The target is KdsC, the 3-deoxy-D-manno-octulosonate 8-phosphate phosphatase from Alteromonadales.

Target sequence: MSLIDTLYGPVTNNLLYKLGKIKLLVCDVDGVFSNGNIFMGNNGEELKAFNTLDGYGVKALLSIGIDVAVVTGRQSQIVEDRMTALGVTLIIQGEENKRSAVQKLKEHLNLKKENIAAIGDDVPDLAMFEEANVGISVPNGHPTVRQRSEYVTQTYGGAGAVREVCDLILFSKNKLNQSFGSSI

Starting minibinder sequence: SLRKRFTVEGVDIDIRREGNDIVADLEAKPNVKNVDLQIPVHSVVQKLRKGRKAFVKIRGKRVTITIRN

Here is the predicted structure of the unmutated complex.
């Protein structure tokens, strides 16, 4: 097992190999794009905080034809507005059965399990990992989810964790090309 | 000719030209789950965008897609 240096520290060559095959990144929202905090007022006000680093990463994946989907059990106009502004069209909210949602996405996009990576932070997200070849968690996620993930980001959810995963996916594709170029 | 209307698995789809824009409205029947609406939304964007800008507005069970130069 060899380790490859990345912007986020060393990772296994096997992880990068798997990331090189990804065509769909499936994300939870709360605790992944956000830090998991929900700001609520007495008159039904709600605020969520998103990180601009993640926005750049998502747009970068979309620009090279890698799909991004969000799957959340909650229903939020804030999430709709944020994700549509980034160009994400696979916005799945109010979904209690995350495995079934990912299965439908896989069928719709004509993908195999090897083409799917999932990012989650809490126990319901383990259902998405069942349908993904790479399950990814964040340092501020539930301990069980971190233990069951293949990779735990260095960056916290809400602080750029999605950006980190986007960068690693892009790096895995450049790393393959760079390896061939360096031997020549 | 300038407008196409059809239904796929409980989602009514209406695609038309409005000036220089292509506009698609998708509306799900009450029993259609969110994922089953968002999948055809994704399909329509992929098929119609062709490098242009796509603006997506979601209002409950209705989604409007505008493709603009």
């Amino acid at each position: 097992m060899s380790l490859i240096d990345t912007l986020y520290g060393p990772v296994t060559n096997n992880l990068l190999y798997k990331l090189g095959k990804i065509k769909l990144l499936v994300c939870d929202v709360d605790g992944v794009f956000s830090n998991g905090n929900i700001f609520m007022g007495n008159n039904g006000e709600e605020l969520k905080a998103f990180n601009t680093l993640d926005g750049y990463g998502v747009k970068a994946l979309l620009s090279i034809g890698i799909d991004v989907a969000v799957v959340t059990g909650r229903q939020s106009q804030i999430v709709e507005d944020r994700m549509t502004a980034l160009g994400v069209t696979l916005i799945i909210q109010g979904e209690e059965n995350k495995r079934s949602a990912v299965q439908k996405l896989k069928e719709h996009l004509n993908l195999k399990k090897e083409n799917i990576a999932a990012i989650g932070d809490d126990v319901p997200d383990l259902a998405m990992f069942e349908e993904a070849n790479v399950g990814i968690s964040v340092p501020n996620g539930h301990p069980t989810v971190r233990q069951r993930s293949e990779y735990v980001t260095q960056t916290y959810g809400g602080a750029g964790a999605v950006r980190e995963v986007c960068d690693l996916i892009l790096f895995s594709k450049n790393k393959l090309n760079q390896s061939f170029g360096s031997s020549i | 000719s300038l407008r196409k209307r059809f239904t796929v698995e409980g989602v009514d789809i209406d695609i038309r030209r409005e000036g220089n824009d292509i506009v698609a409205d998708l509306e799900a029947k009450p029993n259609v789950k969110n994922v089953d609406l968002q999948i055809p939304v994704h399909s329509v964007v992929q098929k119609l965008r062709k490098g242009r800008k796509a603006f997506v507005k979601i209002r409950g069970k209705r989604v409007t897609i505008t493709i603009r130069n």

Every structure described here, and every gain, loss or lack of change, is computed rather than measured.

The first mutant carries Q38→M in the binder's first helix, where the glutamine rests against target I92. The result is a large predicted gain. Methionine touches the same isoleucine, and probably suits that greasy partner better than a polar amide does. This mutant becomes the parent sequence.

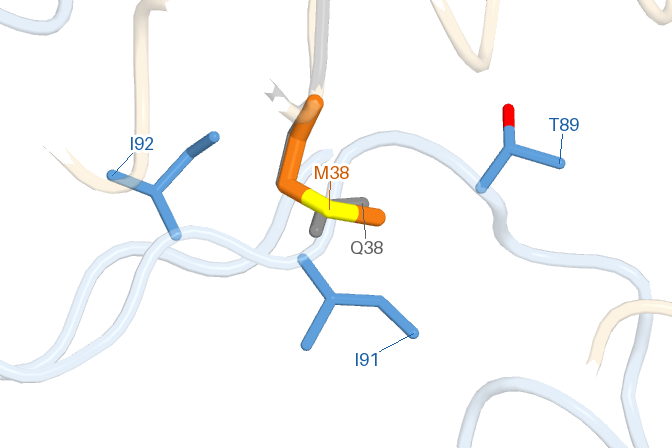
Q38→M beside target T89, I91 and I92, with the old side chain in gray, the new one in orange and target residues in blue. Here and below, any dashes link polar atoms that lie close in one sampled model; some don't hold up in repeat predictions, and the text doesn't count them.

The next mutant combines I39→P, S43→T and V56→M. Binder I39 lies against target K104, L105 and H108, while S43 grazes target H108 and V56 grazes target T84 and T89. The prediction hardly moves, so the parent sequence stays. P39 keeps only H108, to which both its backbone and T43 hydrogen-bond, and M56 settles against T84 and T89. Binder H42 loses its own bond to H108, so the added and lost contacts may cancel.

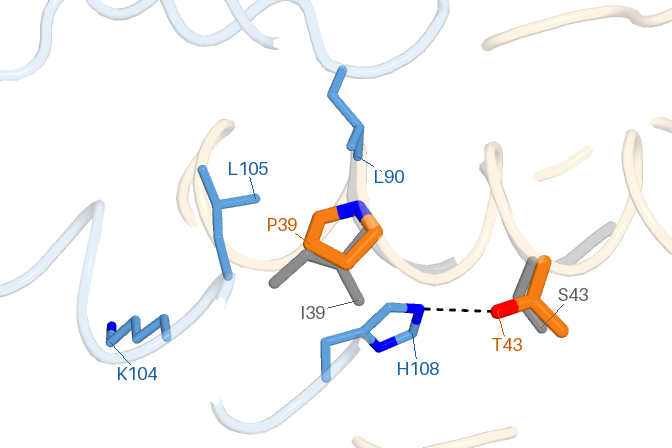
I39→P and S43→T near target L90, K104, L105 and H108.

D36→L, S43→N and I58→Y come together. Binder D36 forms a salt bridge with target K104, S43 brushes target H108, and I58 leans on target E80. A large predicted loss follows. The binder can no longer be placed reliably, leaving no new contacts to interpret. Removing the salt bridge may contribute, but no single substitution can be blamed.

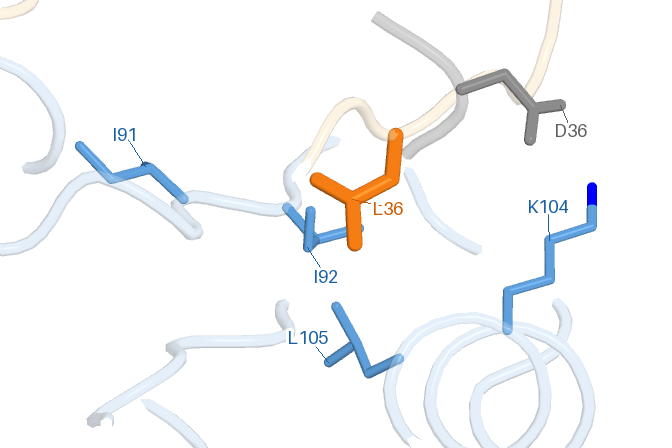
D36→L, laid onto the parent's pose, with target I91, I92, K104 and L105.

M38→F, I39→A and H42→A all alter one face of the helix. M38 touches target I92, I39 spans target K104, L105 and H108, and H42 hydrogen-bonds to target D67 and H108 while resting on T89 and L90. This mutant suffers a large predicted loss and has no dependable binding arrangement. The alanines plausibly strip away packing and hydrogen bonds, though their effect cannot be separated from the phenylalanine's.

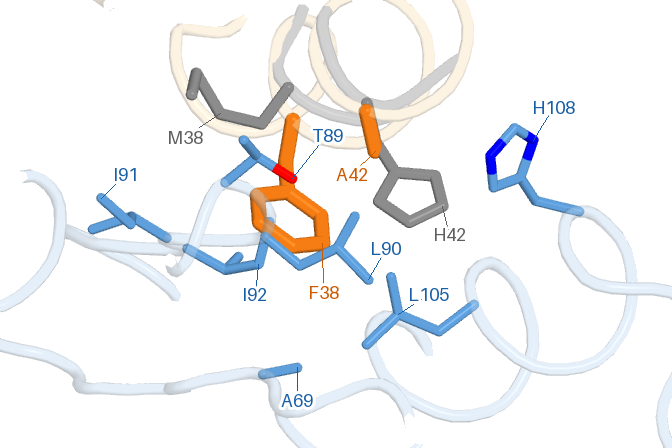
M38→F and H42→A, laid onto the parent's pose, near target T89, L90, I91, I92 and H108.

K50→G changes a binder loop residue with no lasting target contact. Neither gain nor loss is predicted, and the substitution is not kept. Glycine makes no stable contact either, suggesting that this side chain matters little to the interface.

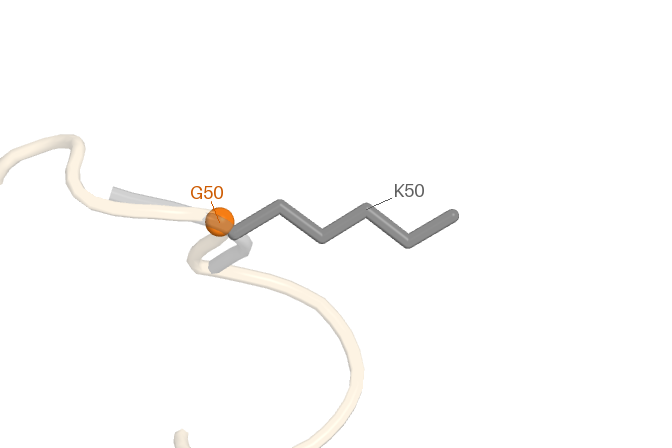
K50→G, with no target residue near enough to draw.

V45→A shortens a helix residue that sits against target T89. The predicted effect is neutral, and the parent sequence keeps its valine. Alanine only skims T89, while binder H42 trades packing against T89 for a hydrogen bond to it and loses its bond to target H108. The valine's contact appears dispensable.

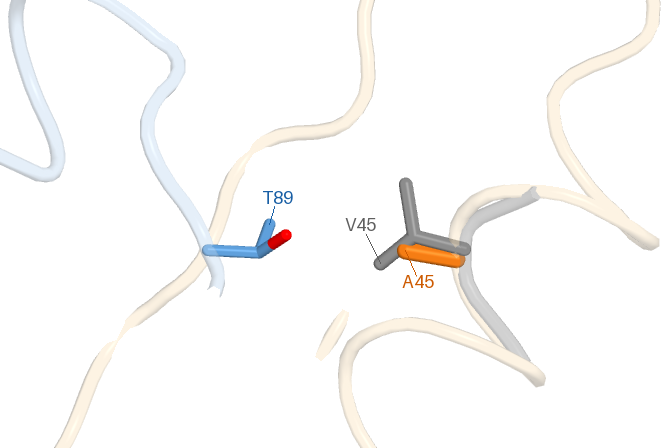
V45→A beside target T89.

V35→Y puts an aromatic ring where valine meets target I92 and K104. The predicted loss is large. Tyrosine reaches both residues, but its neighbours let go: binder K33 loses a salt bridge to target E95, M38 leaves I92, and I39 leaves K104. The ring is probably too bulky for the helix to sit closely.

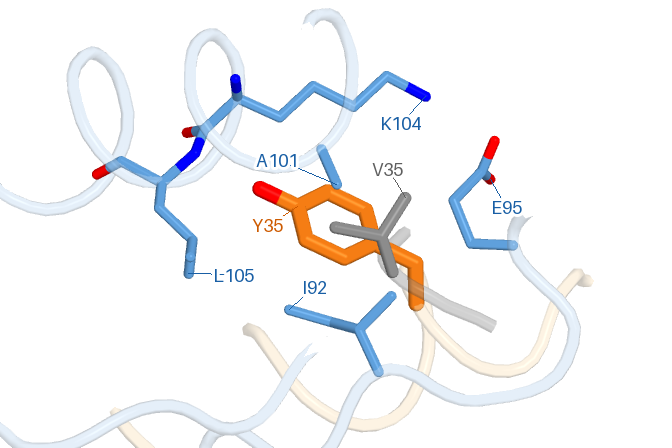
V35→Y among target I92, E95, A101, K104 and L105.

H42→M replaces the histidine that hydrogen-bonds to target D67 and H108 and lies against T89 and L90. This alone brings a large predicted loss, with no trustworthy placement of the binder. Methionine offers bulk but cannot reproduce the ring's hydrogen bonding. Since neutral mutants have already given up the H108 bond, the bond to D67 or the ring's shape may matter more.

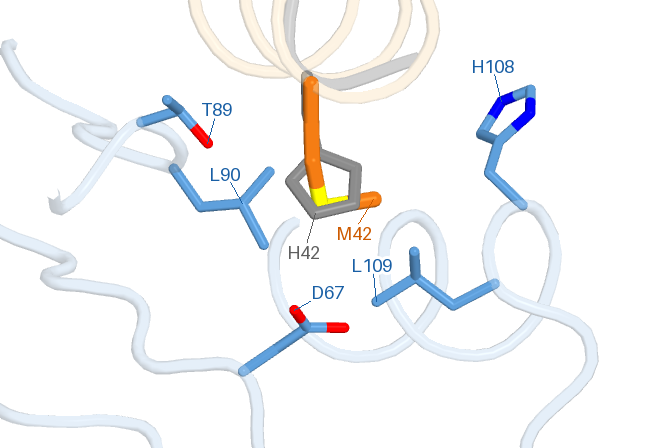
H42→M with target D67, T89, L90, H108 and L109.

Another mutant joins G10→D, N34→Y and I39→L. G10 has no regular partner, N34 hydrogen-bonds to the backbone of target Q93, and I39 contacts target K104, L105 and H108. The prediction is essentially unchanged, and none is carried forward. D10 stays free, while Y34 spreads over target Q75, E80, I91, I92 and Q93, hydrogen-bonding to E80 and Q93. L39 retains only H108, adding a backbone hydrogen bond. Binder M38 slips off target I92, and binder H42 and V45 off target T89, which may offset the tyrosine's broader footprint.

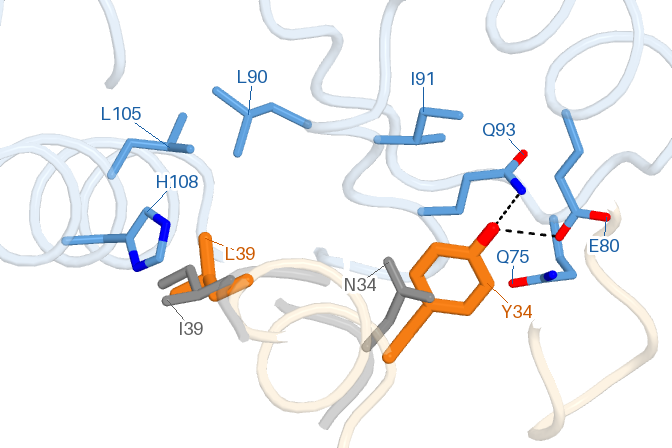
N34→Y and I39→L with target Q75, E80, I91, Q93, L105 and H108.

E9→K, K33→E and P40→I are tried together. Of the old residues, only K33 consistently engages the target, through its salt bridge to E95. There is a predicted gain, and all three substitutions enter the parent sequence. E33 now pairs with target K104, although it sits near the like charge of E95, and K9 and I40 make no lasting contact. The new pairing may help, as may removing a proline from the helix, but neither is tested alone.

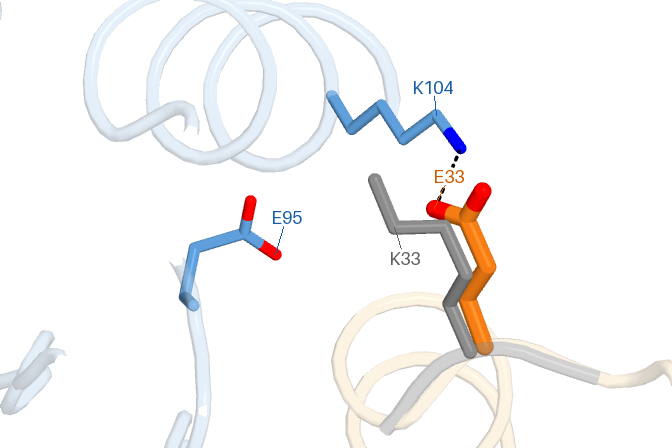
K33→E with target E95 and K104.

In the new parent sequence, V56→R changes a residue of the fourth strand that rests on target T84. The outcome is a large predicted loss. Arginine forms a salt bridge with target E80, hydrogen-bonds to the backbone of T89 and touches I91, yet binder I58 leaves E80 and binder H42 loses its bond to target H108. Methionine is tolerated here in combination, so accommodating a charge may be a greater problem than length alone.

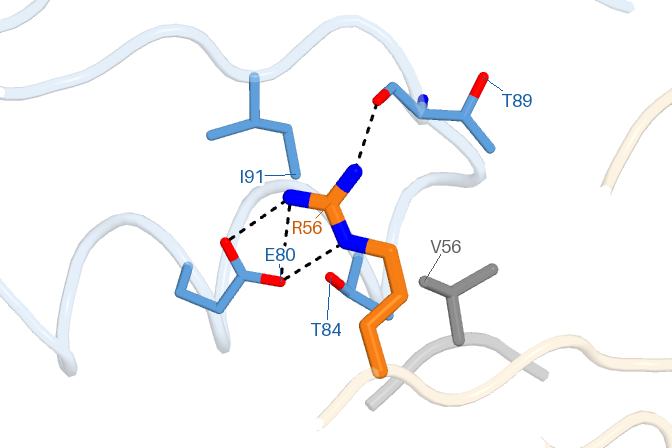
V56→R near target E80, T84, T89 and I91.

D36→R reverses the charge of a residue that pairs with target K104. A loss is predicted. Arginine finds no steady partner, and the likely cost is a broken salt bridge together with a positive charge near the lysine.

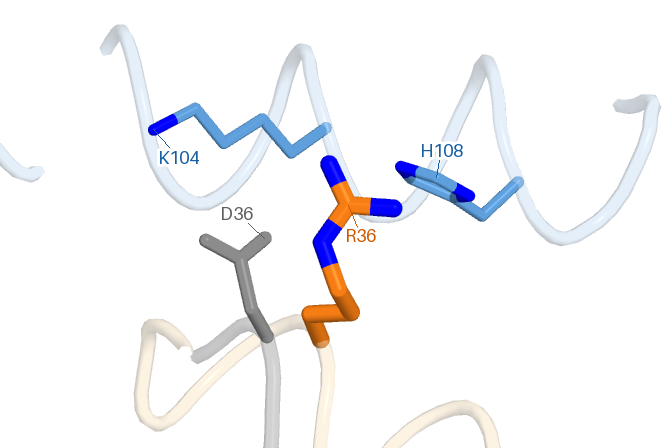
D36→R with target K104 and H108.

V35→F, M38→W and I39→Q change the helix's hydrophobic face. On the target, V35 touches I92, A101 and K104, M38 touches I91 and I92, and I39 touches K104, L105 and H108. Together they produce a large predicted loss, and no convincing complex emerges. Crowding at position 35 would agree with the tyrosine result, although the bulky tryptophan or polar glutamine could also be responsible.

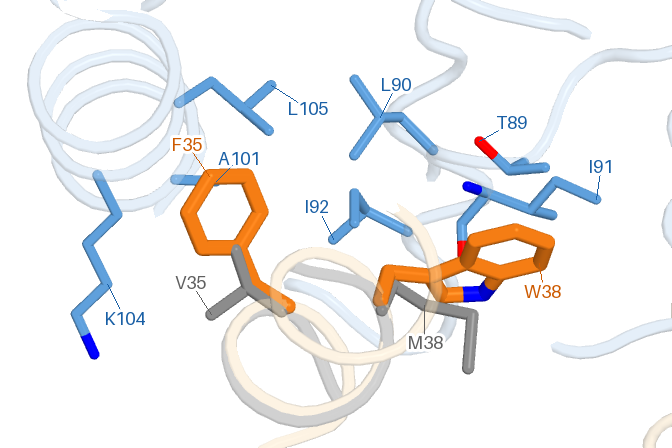
M38→W and V35→F, laid onto the parent's pose, near target I91, I92, A101, K104 and L105.

I58→Q places an amide where isoleucine lies against target E80. This mutant shows a predicted loss. The Q58 backbone hydrogen-bonds to E80, binder R59 gains a salt bridge to it, and binder V56 swaps its packing against target T84 for a backbone hydrogen bond. Binder H42 also loses its bond to target H108. The new polar contacts apparently fail to repay what is given up.

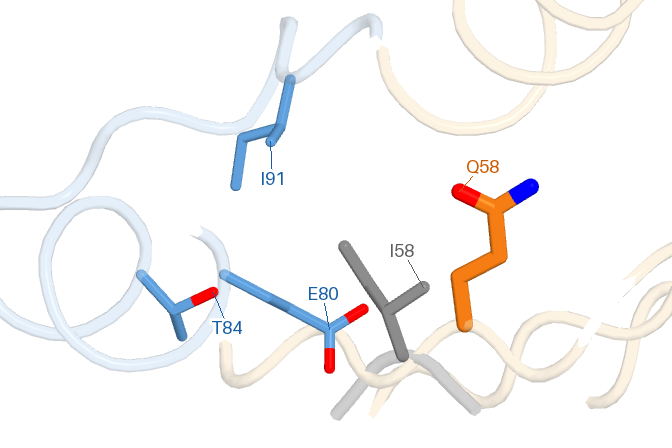
I58→Q near target E80, T84 and I91.

I58→Y puts a ring in place of the same isoleucine beside target E80. The prediction is a loss. Tyrosine keeps E80 and reaches target I91, but binder V56 comes off target T84. Both single substitutions at position 58 disrupt that packing, which suggests that isoleucine lets the strand sit more comfortably.

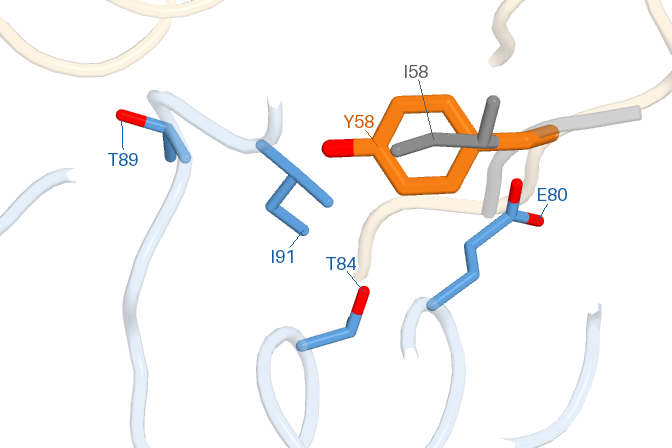
I58→Y near target E80, T84, T89 and I91.

The best design overall carries E9→K, K33→E, Q38→M and P40→I, and represents a large predicted gain over the start, with a confidently modelled interface.

Final sequence: SLRKRFTVKGVDIDIRREGNDIVADLEAKPNVENVDLMIIVHSVVQKLRKGRKAFVKIRGKRVTITIRN

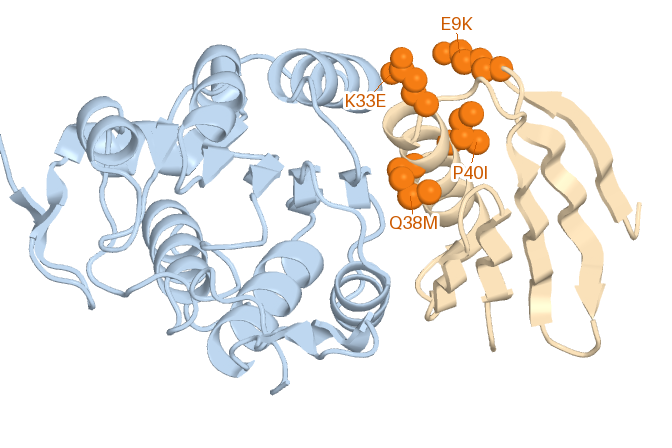
The final complex, with the target in pale blue, the binder in pale orange and side chains that differ from the start as orange spheres.

Against this target, the predictions favor a helix with a nonaromatic, hydrophobic face: a compact valine at binder position 35, methionine at 38 and isoleucine at 39, together covering target I91, I92, A101, K104, L105 and H108. Methionine at 38 is the clearest single improvement, whereas 39 accepts leucine or proline alongside other substitutions. They also favor histidine at 42, hydrogen-bonded to target D67, and acidic side chains facing target K104, at 36 and less certainly at 33. On the binder's strand, the branched, nonpolar V56 and I58 suit target T84 and E80. Binder positions 45 and 50 tolerate trimming.

The changes to avoid are an aromatic ring at 35, a positive charge at 36 or 56, methionine in place of H42, and glutamine or tyrosine at 58. Extra contacts from one side chain repeatedly bring no predicted gain when its neighbours lose theirs, so the predictions favor side chains that fit while leaving the rest of the interface seated.